Target, a putative transposase helix-turn-helix domain protein from Microaerobacter geothermalis: MLVQKGFKYRLRPTKEQKQKLLQHGGNARFVYNYFLKQNIDYYNKTNKFKFYYELATSLPKLKQELPFLKESFSQSLQMVTRHLDKALKDSFKKEKGFPSFKKKHFLNDSFTCPQKYRLGNGFVFIPKIGEVKWIKHRPLEGKPKSITISQDGNNWYCFRRFKC

Starting binder, a 116-residue nanobody: QVQLQESGGGLVQPGGSLRLSCAASGDTSSINNWGWYRQSPGKQRELVATITREGVPLHVYSVKGRFTISRENAKNAWYLQMNSLKPEDTGVYYCHAKYSRTDSSWGQGTQVTVSS

In silico complex, binder last:
């Protein structure tokens, strides 16, 4: 996941929308940490990692066991498994260090919407959250591959992601 | 922004032991993963072992059961205990500190040579 400095849009959520953003960011952090822990344990037992396909196919059962995850857009949770897959591979192939558990108090949660978002005049529509106002003079024309919603301290931002 | 200093490398016979140490100085508060990498001649630098802030270790298969990573929070230090050393373990060992975002720091490396 790349965050591009020149395409950062500060969000102005309502109080209710901010709670949903916090929930979505926290759910993404939970799923990341859950699968990271599972992968460490699995590697210590088997010398193998579970990558994207295996992690993504585990999501439906996890959501049944933990219904609060259903409050998130399901494809955003699937993107978490892709992000963990990349982080694991990068630690071996690109010397990026092993992925770390995410912490709530770092106030840097994020989630990615790969589809079903909309960019409009003065807002971004985020599935399960709604139209969130943003500080920008003009919406982006065209279709980026995805958007990423990120927390930075007490503020939330929208970043667009180009095709890799 | 931390500075990392390795120590404890050297020449050792097959079957022998070494203990590598890494000391961190500077602002260590953002470190969330501590690790050891090694580079054998003609090869890429590879992960050897890592430990999370929660104390959860991971050792790659080739060293499992022989090497043990540990961390001493009070001293901002972490260690690699290397037992039953084999000639294949020869290489330059680097300590690695990963911060909470994307940045990391590397030590300068310490040579470990396992040879008769």
């Amino acid at each position: 996941m790349l965050v591009q400095k020149g395409f950062k849009y500060r969000l102005r959520p309502t109080k209710e929308q901010k709670q949903k953003l916090l929930q979505h960011g926290g759910n993404a952090r939970f799923v990341y940490n859950y699968f990271l822990k599972q992968n460490i344990d699995y590697y210590n037992k088997t010398n193998k990692f579970k990558f994207y396909y295996e992690l993504a196919t585990s999501l439906p059962k996890l959501k049944q066991e933990l219904p609060f995850l259903k409050e998130s857009f399901s494809q955003s949770l699937q993107m978490v498994t892709r992000h963990l897959d990349k982080a694991l591979k990068d630690s071996f192939k690109k010397e990026k260090g092993f992925p770390s558990f995410k912490k709530k108090h770092f106030l840097n949660d994020s989630f990615t919407c790969p589809q079903k978002y909309r960019l409009g005049n003065g807002f971004v529509f985020i599935p399960k959250i709604g139209e969130v106002k943003w500080i920008k003079h003009r919406p982006l024309e065209g279709k980026p591959k995805s958007i990423t919603i990120s927390q930075d301290g007490n503020n939330w931002y929208c970043f667009r992601r180009f095709k890799c | 922004q931390v500075q990392l200093q390795e120590s404890g490398g050297g020449l050792v016979q097959p079957g022998g032991s070494l203990r590598l140490s890494c000391a961190a100085s500077g602002d260590t508060s953002s470190i969330n993963n501590w690790g050891w990498y090694r580079q054998s001649p003609g090869k890429q630098r590879e992960l050897v072992a890592t430990i999370t802030r929660e104390g959860v270790p991971l050792h790659v298969y080739s060293v499992k059961g022989r090497f043990t990573i540990s961390r001493e929070n009070a001293k901002n230090a972490w260690y690699l205990q290397m037992n039953s050393l084999k000639p294949e373990d020869t290489g330059v060992y680097y300590c690695h500190a990963k911060y909470s975002r994307t940045d990391s720091s590397w030590g300068q490396g310490t040579q470990v040579t396992v040879s008769s």

The site combined a helical stretch of the target, including I40, Y43 and N44, with the region from S91 to K103, much of it loop. The nanobody's CDR2 lay against the target's I40, Y43, F49, F98 and F101. CDR1 and CDR3 hydrogen-bonded to the loop, while framework residues met the target's F92 and E95.

All structures here were modeled, so every effect on binding is a prediction rather than a measurement. Residues are numbered sequentially along each chain, without an antibody numbering scheme. Mutations always refer to the binder, and each variant was built on and compared with the baseline, the best design up to that point.

## Variant 1: N32D

N32D, in CDR1, was predicted to be harmless, with no clear gain. Aspartate is close to asparagine in shape and can still accept a hydrogen bond, and it kept both the bond and the packing with the target's S100. The starting design remained the baseline.

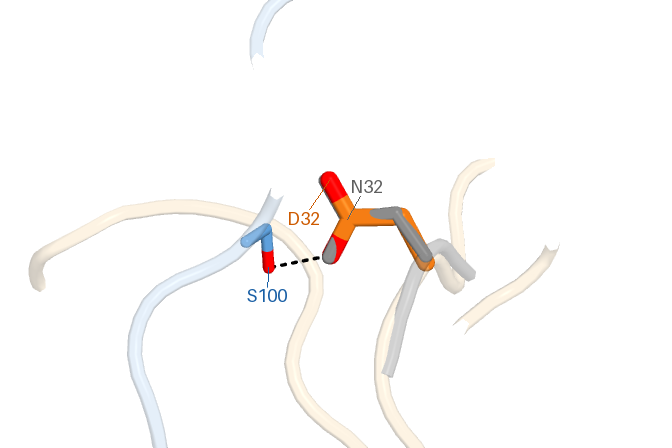
N32D beside the target's S100, with the old side chain in gray, the new one in orange and target residues in blue. Here and below, any dashes link polar atoms that lie close in one sampled model; only those that persist from model to model count as bonds in the text.

## Variant 2: N33T

The neighboring CDR1 mutation N33T was computed to be unfavorable and was dropped. Asparagine had hydrogen-bonded to the backbone of the target's P99. The shorter, branched threonine bonded to the target's S100 instead, and the binder's N32 lost its hold on that serine. Binder Y37 also traded a backbone partner, target S91 for F98, suggesting that the disturbance spread along the loop.

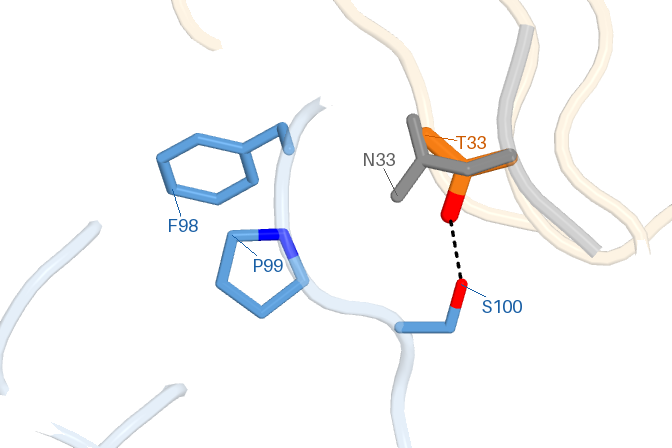
N33T with the target's F98, P99 and S100.

## Variant 3: N32D/S100D/R101K

With N32D/S100D/R101K, the binder was about as likely to bind as the baseline, by the model. D32 retained the hydrogen bond to the target's S100, and the two CDR3 positions had no persistent target contact before or after. The binder's Y37 and K98 lost contacts with target G97 at no evident net cost. The mutations were not kept.

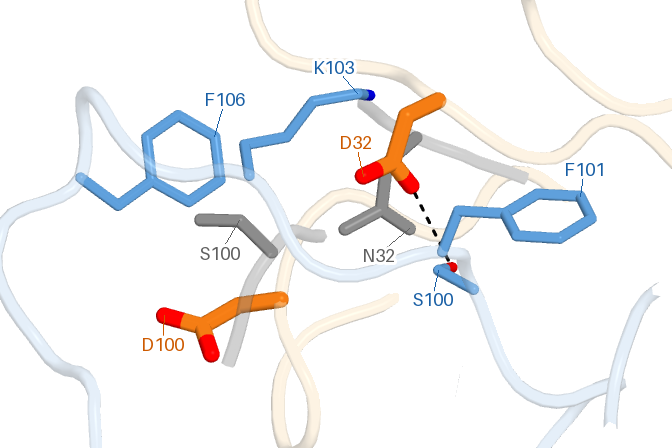
N32D and the binder's S100D, shown with target S100, F101, K103 and F106.

## Variant 4: N32D/R101G/T102D

N32D/R101G/T102D was computed to be neutral, leaving the baseline unchanged. Here D32 gave up its hydrogen bond to the target's S100 and formed a salt bridge with target K103, while binder N33 picked up a bond to the serine. CDR3 positions 101 and 102 stayed out of steady contact. The new charge pair thus came with no overall benefit.

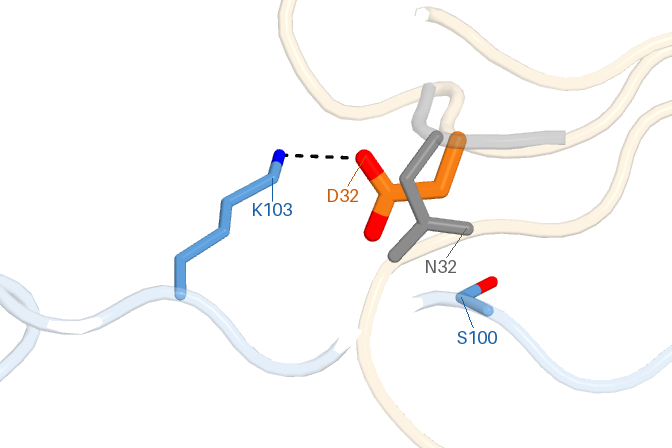
N32D with the target's S100 and K103.

## Variant 5: P57K

P57K, in CDR2, was predicted to be helpful and became part of the baseline. Both proline and lysine hydrogen-bonded to the target's N44 through their backbone, so the contacts did not explain the gain. Removing the proline ring may have let CDR2 settle more comfortably, or the added positive charge may have mattered.

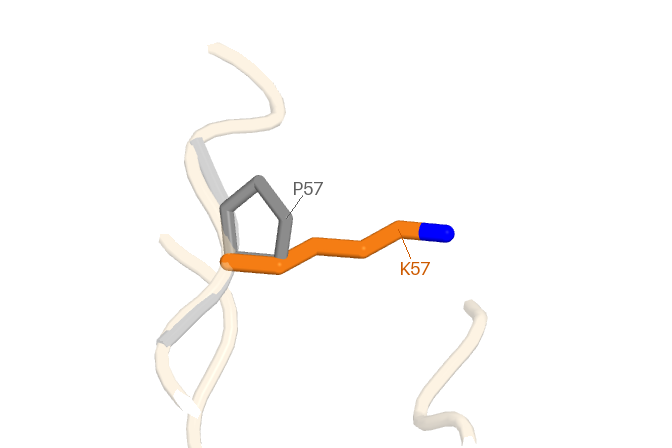
P57K, with no target residue near enough to be drawn.

## Variant 6: N33S/T52I

The pair N33S/T52I was predicted to be harmless but no improvement, and was not retained. In CDR2, isoleucine extended position 52's packing from the target's F101 to I40 and F98 as well. In CDR1, serine lost the bonds that N33 made in this baseline to the backbone of target F98 and P99, and only grazed target S100. Nearby framework contacts also shifted. Better hydrophobic packing may have offset the lost hydrogen bonds, but neither mutation was tested alone.

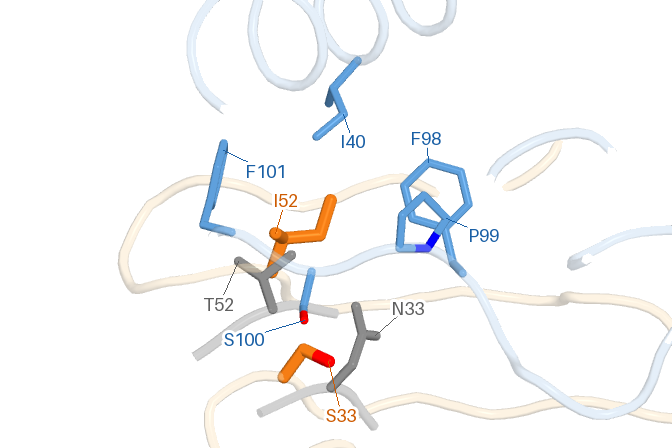
T52I and N33S among the target's I40, F98, P99, S100 and F101.

## Variant 7: K98T

K98T, in CDR3, made the design less likely to bind, by the model. The lysine had lain along the target's G97 and F98 and hydrogen-bonded to the backbone from K96 to F98. Threonine hardly reached the loop, and the binder's Y37 lost its bonds to the backbone of target S91 and G97. A long side chain ending in a hydrogen-bond donor seemed well suited to these exposed carbonyls, and the lysine stayed.

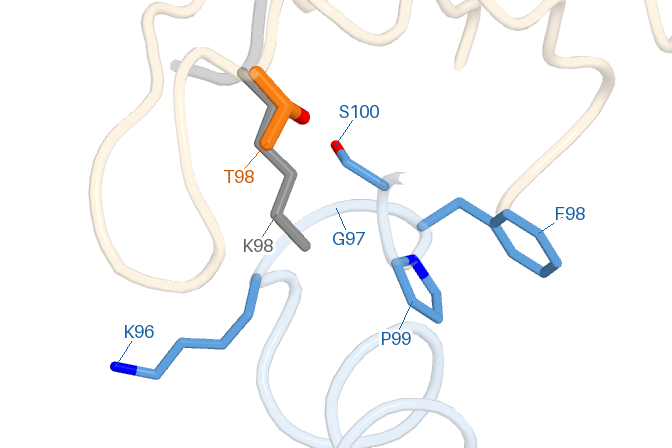
K98T beside the target loop from K96 to S100.

## Variant 8: T50E

T50E, in CDR2, was computed to be strongly unfavorable and was discarded. Threonine had packed against the target's F98. The variant could not be placed reliably on the target, so its contacts were unknown. A likely cause was forcing a longer, charged side chain against an aromatic ring, where it would shed water without gaining a partner.

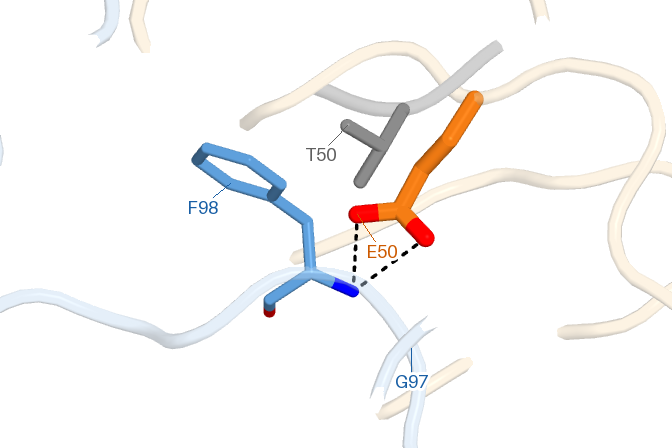
T50E with the target's G97 and F98.

## Variant 9: N33L/K98F

N33L/K98F was predicted to be very harmful, and the baseline stood. No dependable model of the complex emerged. Both original side chains had hydrogen-bonded to the backbone of the target's K96–P99 stretch, which leucine and phenylalanine side chains cannot do. Leaving that backbone unsatisfied was a plausible cause, though each mutation's share was unknown.

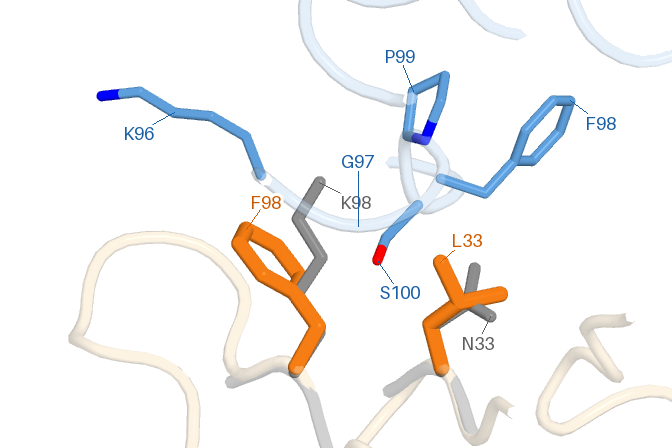
K98F and N33L laid onto the earlier design's pose, with target residues K96 to S100.

## Variant 10: R53P/L58D

By the model, R53P/L58D in CDR2 was far less likely to bind, and it was rejected. The binding arrangement became too uncertain to read. L58 had sat against the target's Y43, F49 and F98, an aromatic cluster poorly suited to a charged aspartate. R53 had no lasting target contact, but a proline there could have distorted CDR2, so the loss could not be assigned to L58D alone.

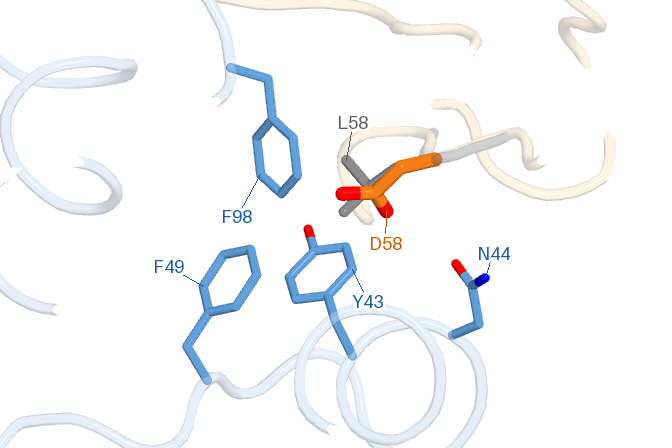
L58D laid onto the earlier design's pose, with the target's Y43, N44, F49 and F98.

## Variant 11: V56Y/S100R

V56Y/S100R was computed to be favorable, and both mutations joined P57K in the baseline. In CDR2, tyrosine kept valine's packing on the target's K37 and I40 and also reached F101. In CDR3, arginine packed on the target's F106, where the binder's serine had made no steady contact. Both larger side chains covered more aromatic surface, so either or both could have supplied the gain.

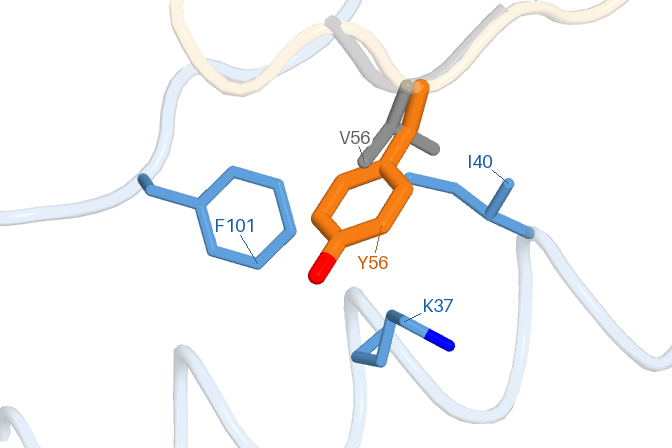
V56Y with the target's K37, I40 and F101.

## Variant 12: N32D

On the updated baseline, N32D was again predicted to be harmless, without an advantage, and was not adopted. Aspartate packed against the target's S100 where asparagine had hydrogen-bonded to it, suggesting that this particular bond contributed little.

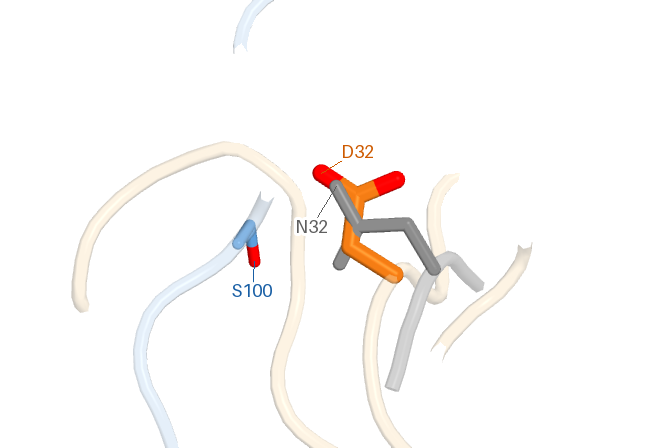
N32D next to the target's S100.

## Variant 13: N32D/W34V/Y99L

N32D/W34V/Y99L was more likely to bind, by the model, and became the baseline. D32 preserved the hydrogen bond to the target's S100, while positions 34 in CDR1 and 99 in CDR3 had no stable target contact in either form. Elsewhere, binder T52 gained packing on target F98, and binder K64 bonded to the backbone of target Y43. Since N32D alone had been neutral, replacing one or both aromatics may have helped indirectly, by adjusting how the binder's loops sat.

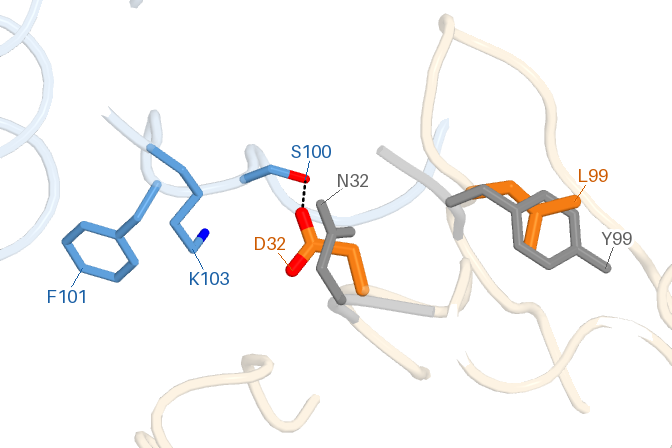
N32D and Y99L, shown with the target's S100, F101 and K103.

## Variant 14: D32Y/N33G/R100T

D32Y/N33G/R100T was computed to be unfavorable and was set aside. Y32 packed on the target's S100 and F106 but lost the hydrogen bond to the serine, and T100 still touched F106. Glycine gave up N33's bonds to the backbone of target F98 and P99, and the binder's T52 and K98 also lost contacts with F98. A looser grip on the loop was a reasonable explanation, although no single mutation was isolated.

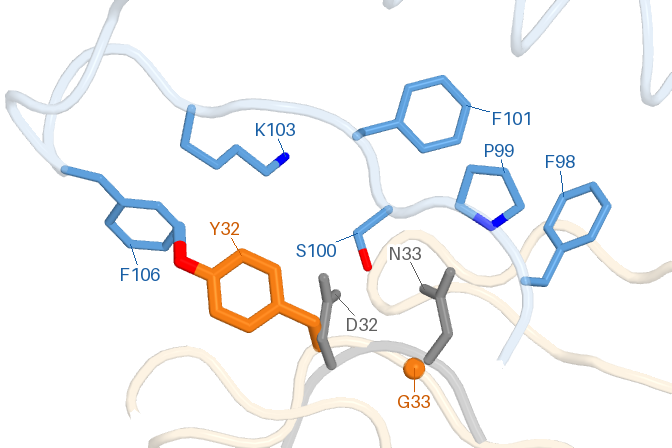
D32Y and N33G with the target's F98, P99, S100, F101, K103 and F106.

## Variant 15: D32E

Lengthening the acid with D32E was predicted to make no real difference, so D32 stayed. Glutamate kept the hydrogen bond to the target's S100 and added packing on it, while binder K98 switched its backbone partner from target F98 to K96. Position 32 appeared to tolerate polar side chains of different lengths.

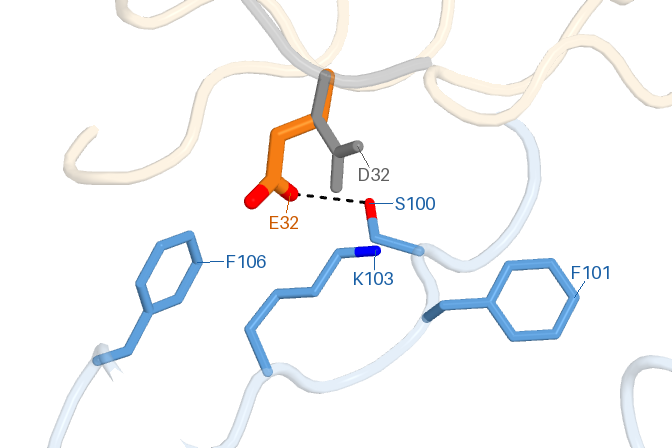
D32E with the target's S100, F101, K103 and F106.

## Variant 16: N33L/R100P

The model rated N33L/R100P much less likely to bind, and it was not carried forward. Leucine packed on the target's F98 and S100 in place of asparagine's backbone hydrogen bonds. Proline still contacted target F106 but may have constrained CDR3. The disruption reached the framework, where R45 lost its salt bridge and Y37 its packing with target E95, and binder R53 came close to the like-charged target K103. Both variants containing N33L fared very poorly, though each carried a second mutation.

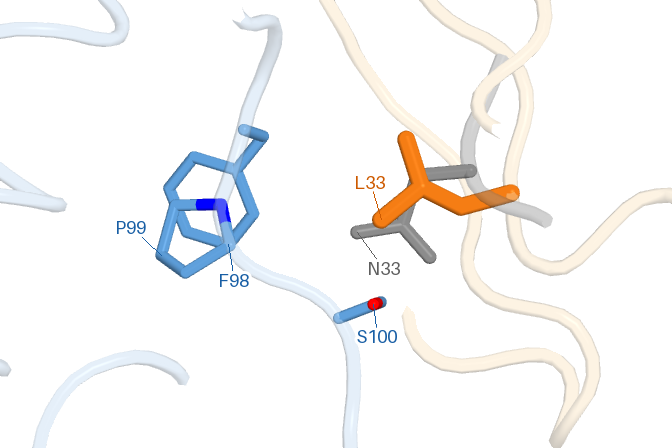
N33L against the target's F98, P99 and S100.

## Variant 17: Y56I/R100E

Y56I/R100E was predicted to be harmful and was not kept. Isoleucine touched the same target residues as tyrosine, K37, I40 and F101, and glutamate still packed on target F106. Binder T52 lost its contact with target F98, while target K103 gained a salt bridge with binder D32 but also drew near binder R53. With the mutated positions keeping their partners, the cause was unclear. The smaller residue at 56 or the charge reversal at 100 may have fitted less well.

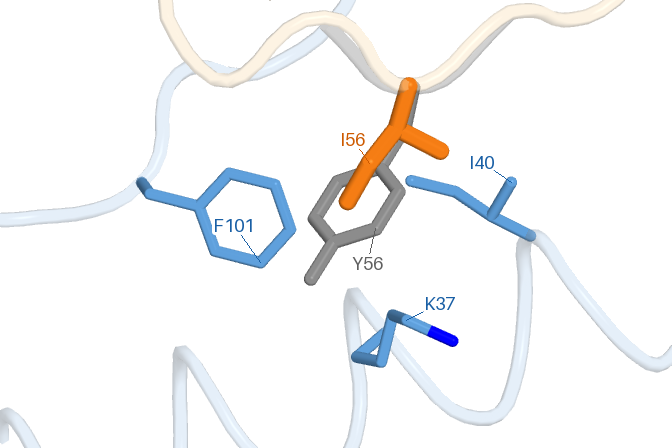
Y56I with the target's K37, I40 and F101.

## The final design and what the target favors

The best design was variant 13, which carried N32D/W34V/V56Y/P57K/Y99L/S100R. It had a confidently modeled interface and was predicted to be far more likely to bind than the starting nanobody.

Final sequence: QVQLQESGGGLVQPGGSLRLSCAASGDTSSIDNVGWYRQSPGKQRELVATITREGYKLHVYSVKGRFTISRENAKNAWYLQMNSLKPEDTGVYYCHAKLRRTDSSWGQGTQVTVSS

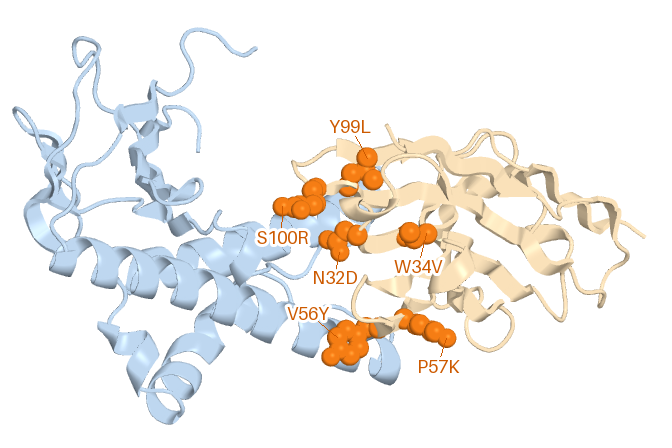
The whole final complex, with the target in pale blue, the binder in pale orange and side chains that differ from the start as orange spheres.

The predictions favored polar side chains along the backbone of the target's S91–P99 stretch, supplied by the binder's N33, Y37 and K98. Threonine alone at 33 or 98 was unfavorable, and replacing both with hydrophobic residues was much worse. The framework completed this side of the interface, with R45 and W106 on target E95 and L47 on target F92, although those positions were never varied.

Against the target's I40, Y43, F49, F98 and F101, the predictions favored uncharged packing from CDR2: a small threonine at 50, threonine or possibly isoleucine at 52, tyrosine at 56 and leucine at 58. At the edges, binder E54 paired with target K103, and Y61 and K64 bonded to the backbone of target Y43. Lysine was preferred over proline at 57. Arginine at binder position 100, resting on target F106, was favored together with Y56, as were V34 and L99 in combination with D32. Position 32 accepted asparagine, aspartate or glutamate about equally.

The modeled outcomes argued against placing acids on the aromatic patch, clearly at 50 and probably at 58, and against trading the hydrogen bonds to the target loop for hydrophobic bulk. New prolines at 53 and 100 were also suspect, though each was seen only alongside another mutation.